# Fitting an antibody to the carrier domain of malformin synthetase

A surface that mixes hydrophobic side chains, charges and exposed backbone poses a chemical problem: a binder must cover the greasy parts while compensating polar groups for the water they lose. The site considered here, on the carrier domain of malformin synthetase mlfA from Aspergillus vadensis, spreads such a mixture across helices and loops. The binder is an antibody Fv. All structures and binding effects described here are computed, not measured.

Target sequence: TPASELERTLLELWAATLALDAETIHGDDSFFELGGDSVSAMKLVATARDKFKLSLSVPQMFRYPTIRQLAAEFGGPA

Starting design: VH: EVQLVQSGAEVKKPGSSVKVSCKASGGTSSNPASSWVRQAPGQGLEWMGGIMPFLDFTNYAQKFQGRVTITADESTSTAYMELSSLRSEDTAVYYCARGFERILAGIASWGQGTLVTVSS VL: NFMLTQPHSVSESPGKTVTISCTRSSGRIGRFLLYWYQQRPGSAPTTVIYRGNNRPSGVPDRFSGSIDSSSNSASLTISGLKTEDEADYYCQSYDSLAFIIVFGGGTKLTVL

The predicted pose of the binder on its target:
């Protein structure tokens, strides 16, 4: 589904930014519990734009700190 | 290093309100999160609420919802906590607490504490 | 929401090592949102460990933090114990889903 494709992209972004193996990251893990902070969130947003053409913002990442939450919010209701 | 200086001790009557201030001085990163933590005599630390100015976001512990208001004035580097409808069990030392960064997470610096005594 | 449980008190002799535990009731404990505070009698708390195992400037290297995933707990270890270490110690975490800070109940350390 579109949401599961977005979740996979976010998983890659989490893994690359946090220097973690993707297999160790679960969709309900908080970015901040995995070691993220406001600086790494800014780096993630830049990478998402540059490499995946995905327009995220730091406020979104803070308000929706898990992959599952962020994917649901970014995908939004129609 | 950030230094946090709080307003002085207060004696209040039941039913009234108190507003405690906390002024930050020294070097600081932009818009750090801050919290208010209280400690009743002989008791542990109790989080009351916190503010993340970067996100224009404030949250309160359920126990204090409706009675506490936390604000920040960036131009004066001062945070405020106002607690209304005071009761004797609100007698405590109230600490302002500043985070390491923009999100609520942990506390880097603590104010000296403000004793609020609620008695008739 | 989760709770953090600490022993009410621990004691140990000067020069020895003490460990204070902090157990999380639900959900996985992780070091990055785990903090420790020292509060000497009559004083404001001070931060002694941040993000599970890091020390702020000025905190002696005899203070260390660790995580035990199998027991879902964190530990504060103080080696070379000094009488000045006699204080209350609080662990703290952040529930990033509920946006709340959670403190443990505190542990009184007595140095005899």
């Amino acid at each position: 589904t579109p949401a599961s494709e977005l979740e996979r992209t976010l998983l890659e972004l989490w893994a690359a930014t946090l220097a973690l193996d993707a297999e160790t990251i679960h969709g309900d893990d908080s970015f901040f519990e995995l070691g993220g902070d406001s600086v790494s969130a800014m780096k993630l947003v830049a990478t998402a734009r540059d490499k995946f053409k995905l327009s995220l913002s730091v406020p979104q990442m803070f308000r929706y700190p898990t992959i599952r939450q962020l994917a649901a919010e970014f995908g939004g209701p129609a | 290093e950030v230094q946090l200086v709080q307003s002085g001790a207060e004696v209040k009557k039941p039913g009234s309100s108190v507003k405690v201030s906390c002024k930050a001085s020294g070097g600081t990163s932009s818009n750090p999160a801050s919290s208010w933590v209280r400690q009743a005599p002989g008791q542990g630390l109790e989080w009351m609420g916190g503010i993340m100015p970067f996100l224009d976001f404030t949250n309160y512990a359920q126990k204090f919802q409706g009675r506490v208001t936390i604000t920040a004035d960036e131009s004066t580097s001062t945070a405020y906590m106002e607690l209304s409808s005071l009761r004797s069990e609100d007698t405590a030392v109230y600490y302002c607490a500043r985070g390491f960064e923009r999100i609520l997470a942990g506390i880097a610096s603590w104010g000296q504490g403000t004793l609020v005594t609620v008695s008739s | 929401n989760f709770m953090l449980t600490q022993p009410h008190s621990v004691s140990e002799s000067p020069g020895k090592t003490v460990t204070i535990s902090c157990t999380r009731s639900s959900g996985r404990i992780g070091r990055f949102l785990l903090y420790w505070y020292q509060q000497r009698p009559g004083s404001a708390p001070t931060t002694v460990i941040y993000r599970g195992n890091n020390r702020p400037s000025g905190v002696p290297d005899r203070f260390s933090g660790s995580i035990d995933s199998s027991s879902n707990s964190a530990s504060l270890t103080i080696s070379g114990l000094k009488t000045e270490d006699e204080a209350d110690y609080y662990c703290q975490s952040y529930d990033s889903l509920a946006f709340i800070i959670v403190f443990g109940g505190g542990t009184k350390l007595t140095v005899l």

Numbering runs sequentially along each chain and follows no antibody scheme. Binder residues are labeled heavy or light. Each mutation is made on the incumbent, the best design so far, and judged against it.

## Light F32K

Light F32, in CDR-L1, rests against target E33, L34 and G35, and this design replaces its ring with a flexible, positively charged lysine. Predicted affinity is far lower than the incumbent's. The variant cannot be placed reliably on the target, but a plausible inference is that lysine lacks the broad face needed to cover this stretch.

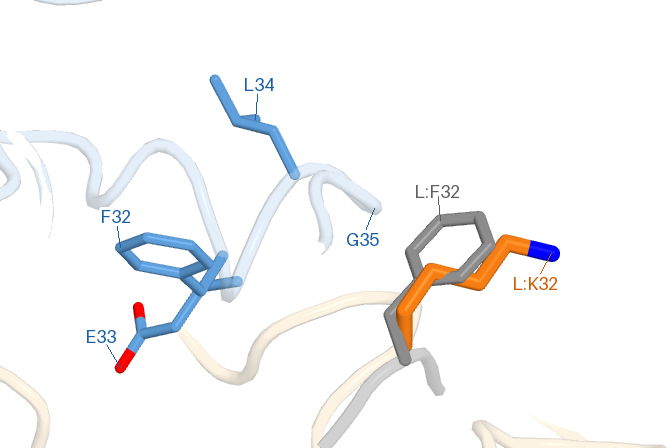
Light F32K, with the old side chain in gray, the new one in orange and target F32, E33, L34 and G35 in blue. Each close-up shows one of several predicted models, with close polar atoms joined by dashes; some don't hold up in repeat predictions, and the text doesn't count them.

## Light L33R

The neighboring light L33, which touches target F32 and E33, becomes arginine. Owing to this mutation, the modeled complex weakens greatly. No trustworthy binding geometry emerges. Although arginine could in principle pair with the glutamate, losing a compact hydrophobic contact probably costs more.

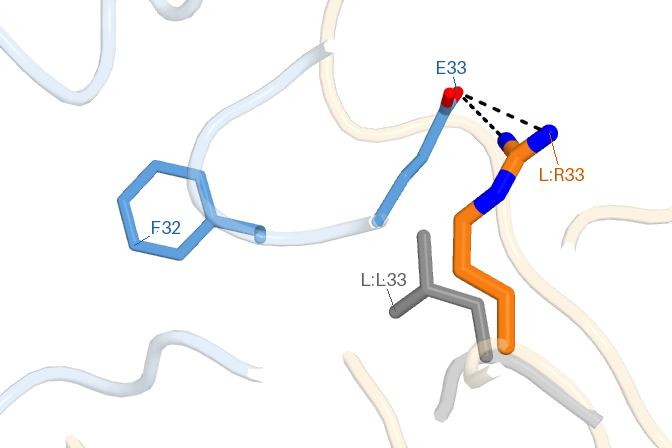
Light L33R beside target F32 and E33.

## Light F32I

A branched, aliphatic isoleucine replaces the light F32 ring that lies along target E33, L34 and G35. For this variant, expected affinity falls steeply relative to the incumbent. Its contacts are too uncertain to read, but the result suggests that hydrophobicity alone is insufficient and the ring's shape or reach matters.

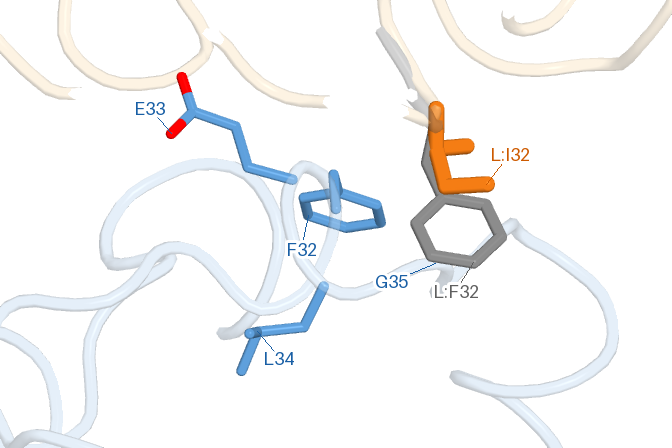
Light F32I beside target F32, E33, L34 and G35.

## Heavy F54P

In CDR-H2, heavy F54 leans on target V58, and this design substitutes proline. The model suggests that binding loosens markedly versus the incumbent. It offers no dependable pose. Proline both removes the aromatic ring and constrains the backbone, so lost packing or a distorted loop could be responsible.

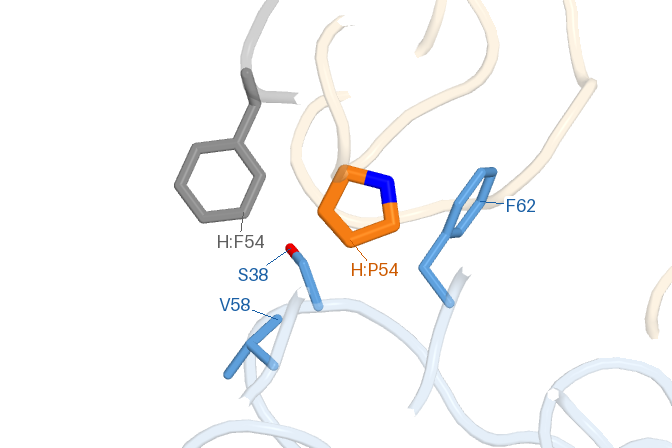
Heavy F54P, with the variant laid onto the earlier design's pose, near target S38, V58 and F62.

## Light F99G

Light F99, in CDR-L3, lies against target R63, and mutation to glycine removes its side chain. The computed verdict is weaker binding than the incumbent's, so the starting design stays in place. The variant's position on the target is unresolved. Glycine presumably gives up the contact with arginine and may also make the loop more mobile.

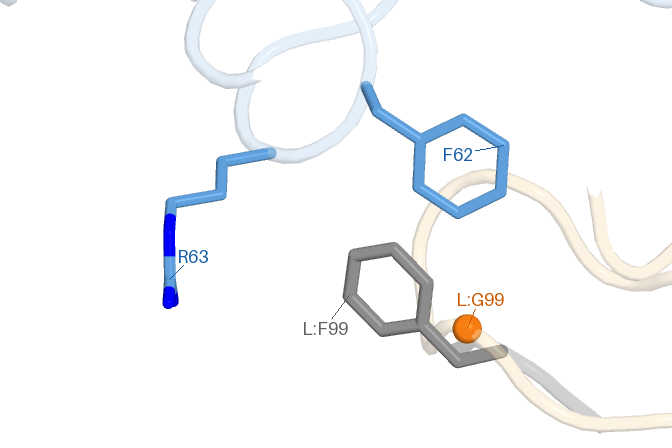
Light F99G beside target F62 and R63.

## Heavy R102Y

Heavy R102, in CDR-H3, touches target S38 and here becomes tyrosine. Modeling suggests that the binder gains affinity, and this design becomes the incumbent. Heavy Y102 keeps the contact with target S38 and also reaches target M42 and F62. An aromatic ring likely suits those nonpolar neighbors better than a charged guanidinium group does.

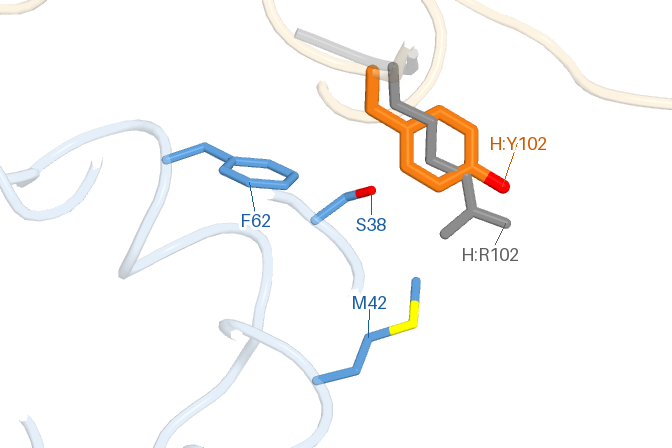
Heavy R102Y beside target S38, M42 and F62.

## Light L33H

With heavy Y102 in place, histidine replaces light L33, the leucine against target F32 and E33. The variant's computed affinity is much lower than the incumbent's. No reliable pose shows why, though a polar imidazole may be a poor substitute for leucine next to the target's phenyl ring.

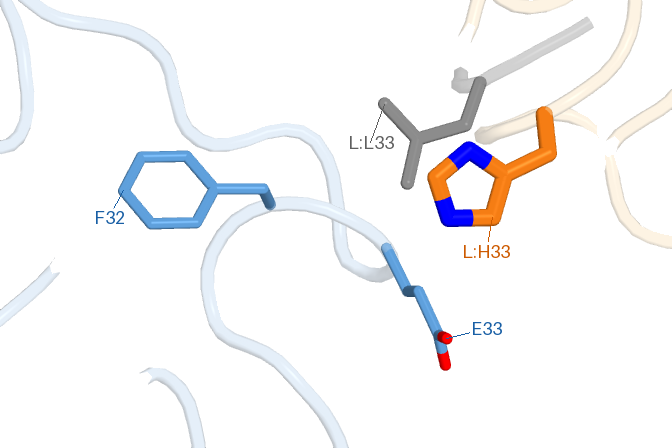
Light L33H beside target F32 and E33.

## Heavy E101D

Heavy E101, in CDR-H3, touches target D37 and hydrogen bonds to both the backbone and side chain of target S38. Aspartate keeps the charge but is one methylene shorter. With this mutation the complex is predicted to strengthen, and heavy D101 is carried forward.

Both hydrogen bonds survive, while the residue's packing shifts from target D37 to S38. Heavy Y102 loses touch with target M42 in this model. The shorter side chain may make the same bonds while giving up less conformational freedom.

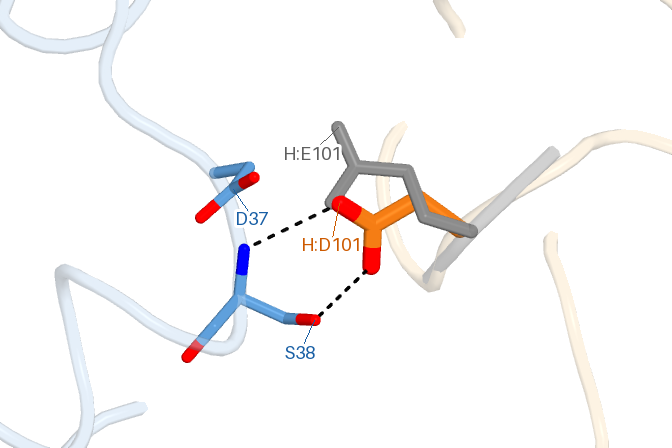
Heavy E101D beside target D37 and S38.

## Light S96F

Light S96, in CDR-L3, hydrogen bonds to target S30, and this design exchanges it for a bulky phenylalanine. Predicted affinity drops sharply relative to the incumbent.

The ring meets target S30, E33 and P65. Elsewhere, light R28 gains salt bridges to target D29 and E33, and light F32 gains contact with target E33. These additions do not explain the loss. Possibly the ring crowds polar groups without replacing the serine's hydrogen bond, a reminder that more contacts need not mean a better fit.

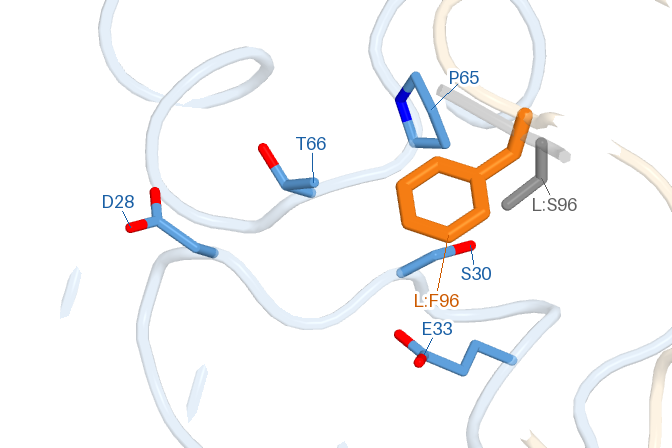
Light S96F beside target D28, S30, E33, P65 and T66.

## Light I29R

Light I29, in CDR-L1, has no consistent contact with the target and here becomes arginine. The modeled complex suggests far looser binding than the incumbent's.

The arginine touches and hydrogen bonds to target H26 and forms a salt bridge with target D29, while light R28 pairs with target E33. However, light F32 leaves target L34 and G35, light L33 leaves target F32, and light D95 approaches the like-charged target E33. The new polar contacts appear to come at the expense of more valuable packing, which isoleucine may support by shaping the loop.

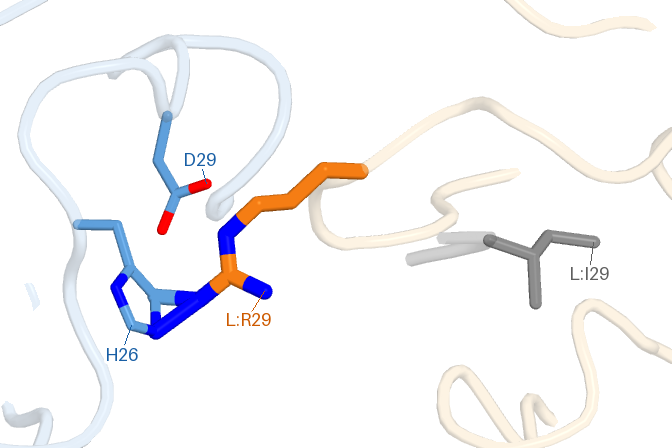
Light I29R, with the old binder laid onto the new pose, near target H26 and D29.

## Heavy L55I

Heavy L55, in CDR-H2, sits against target P59 and F62 and makes a backbone hydrogen bond to target R63. Isoleucine moves the side chain's branch closer to the backbone. The prediction is improved binding, making this design the incumbent.

Heavy I55 keeps both nonpolar contacts but lacks the hydrogen bond. Heavy F57 now settles against target R63, and heavy D101 sits near the like-charged target D37. The altered branching may reposition the loop enough for better packing to outweigh those apparent costs.

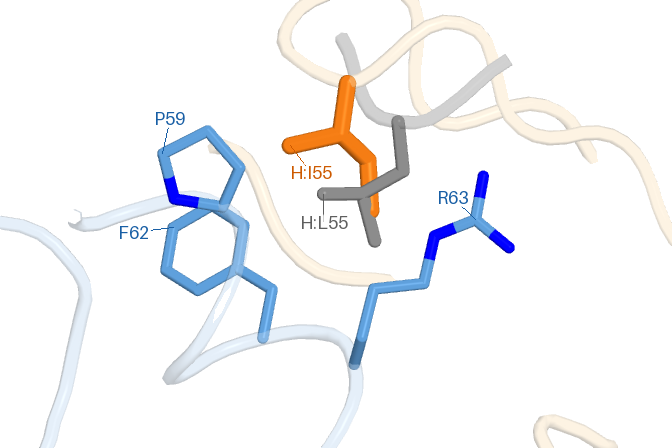
Heavy L55I beside target P59, F62 and R63.

## Light F32K with the updated heavy chain

In the incumbent, light F32 covers target L34 and G35, and lysine now replaces it in this setting. Modeling suggests a large loss of affinity. Lysine touches only target G35, and heavy F57 loses target R63. Light R51 gains packing and a salt bridge with target D37, but these apparently cannot repay the lost aromatic contacts.

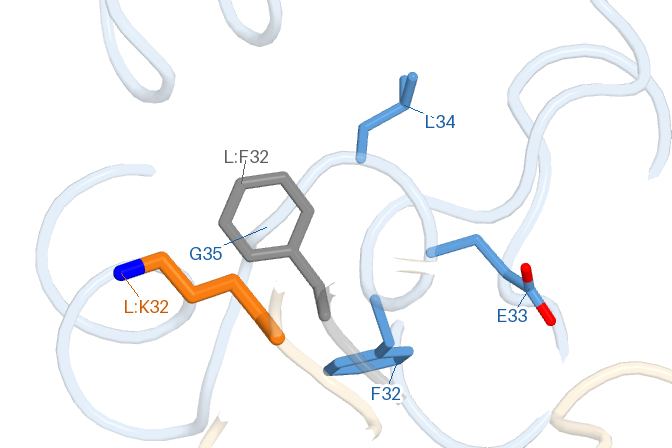
Light F32K near target F32, E33, L34 and G35.

## Light F32E

Glutamate brings a negative charge to the same position, replacing the ring over target L34 and G35. Affinity seems lower than the incumbent's in the model. Light E32 touches target E33 and G35, and light R51 forms a salt bridge with target D37. Since both charges and isoleucine all fare worse here, the missing ring is a likelier common cause than charge alone.

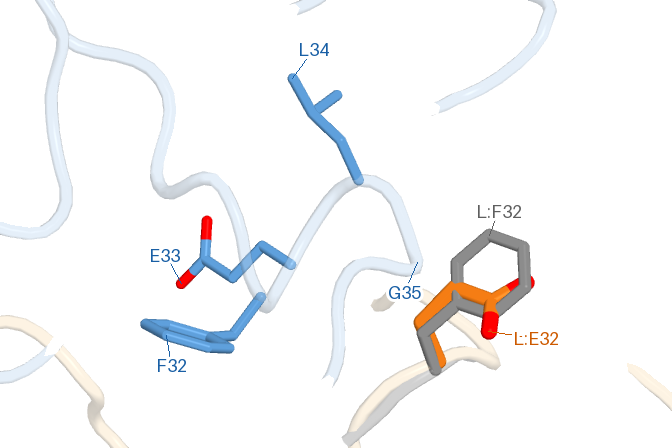
Light F32E beside target F32, E33, L34 and G35.

## Heavy F57M

Heavy F57, in CDR-H2, rests on target R63 and here becomes methionine. The complex is predicted to stay about as strong as before, and the incumbent keeps its phenylalanine. Methionine touches the same arginine, suggesting that a flexible nonpolar chain can serve here about as well as a ring.

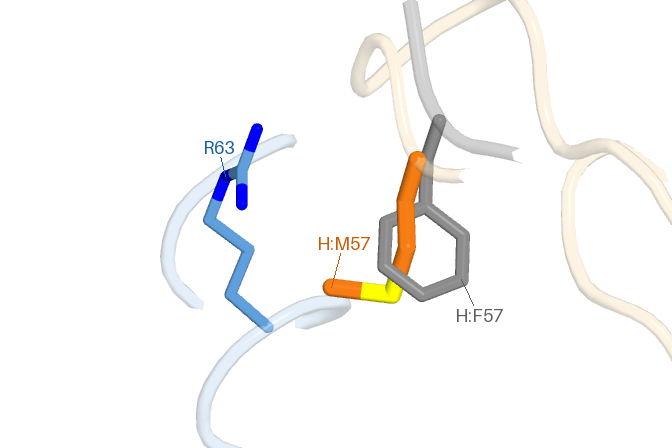
Heavy F57M beside target R63.

## Light L33R with the updated heavy chain

Light L33 still contacts target F32 and E33 when arginine is substituted in this background. Expected affinity falls far below the incumbent's. Again the variant has no reliable pose. The heavy-chain changes apparently do not relieve the preference for a nonpolar side chain here.

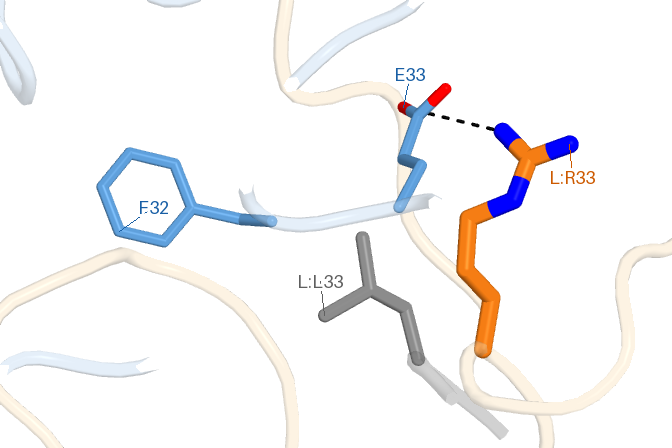
Light L33R near target F32 and E33.

## Heavy L55I/E101D/R102Y

The best design overall carries heavy L55I/E101D/R102Y with the starting light chain. It is predicted to bind far better than the starting design, and its modeled interface is moderately confident.

Final design: VH: EVQLVQSGAEVKKPGSSVKVSCKASGGTSSNPASSWVRQAPGQGLEWMGGIMPFIDFTNYAQKFQGRVTITADESTSTAYMELSSLRSEDTAVYYCARGFDYILAGIASWGQGTLVTVSS VL: NFMLTQPHSVSESPGKTVTISCTRSSGRIGRFLLYWYQQRPGSAPTTVIYRGNNRPSGVPDRFSGSIDSSSNSASLTISGLKTEDEADYYCQSYDSLAFIIVFGGGTKLTVL

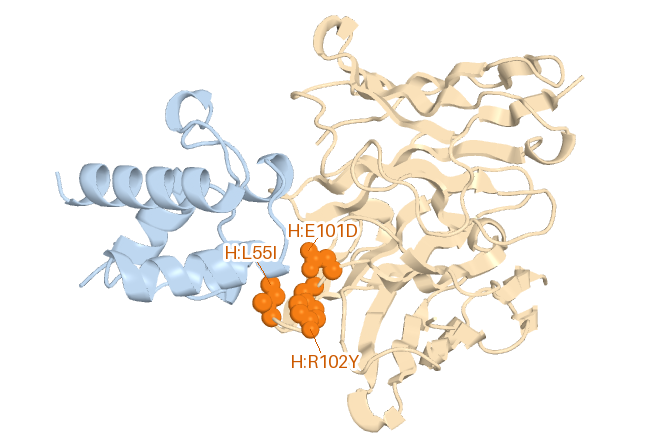
The whole final complex, with the target in pale blue, the binder in pale orange and the side chains that differ from the start as orange spheres.

## What this target wants from a binder

The predictions favor nonpolar coverage centered on target F62. In the final model, heavy F54, I55, Y102 and I103 all touch it, while also reaching target V58, P59, M42 and F32, respectively. Tyrosine is preferred to arginine at heavy 102, and isoleucine to leucine at heavy 55. Target R63 is met by light F99 and heavy F57, with methionine a comparable option at heavy 57.

Along target F32 to G35, the models favor an aromatic ring at light 32 and leucine at light 33. They also favor short hydrogen-bonding side chains opposite the target's serines: heavy D101 for target S38 and light S96 for target S30. Light R51 bonds to the backbone of target G35, although neither it nor heavy I103 is varied here.

The predictions argue against a charge or isoleucine at light 32, arginine or histidine at light 33, proline at heavy 54, glycine at light 99 and a bulky ring at light 96. They also disfavor arginine at light 29, where added salt bridges come with the loss of existing packing.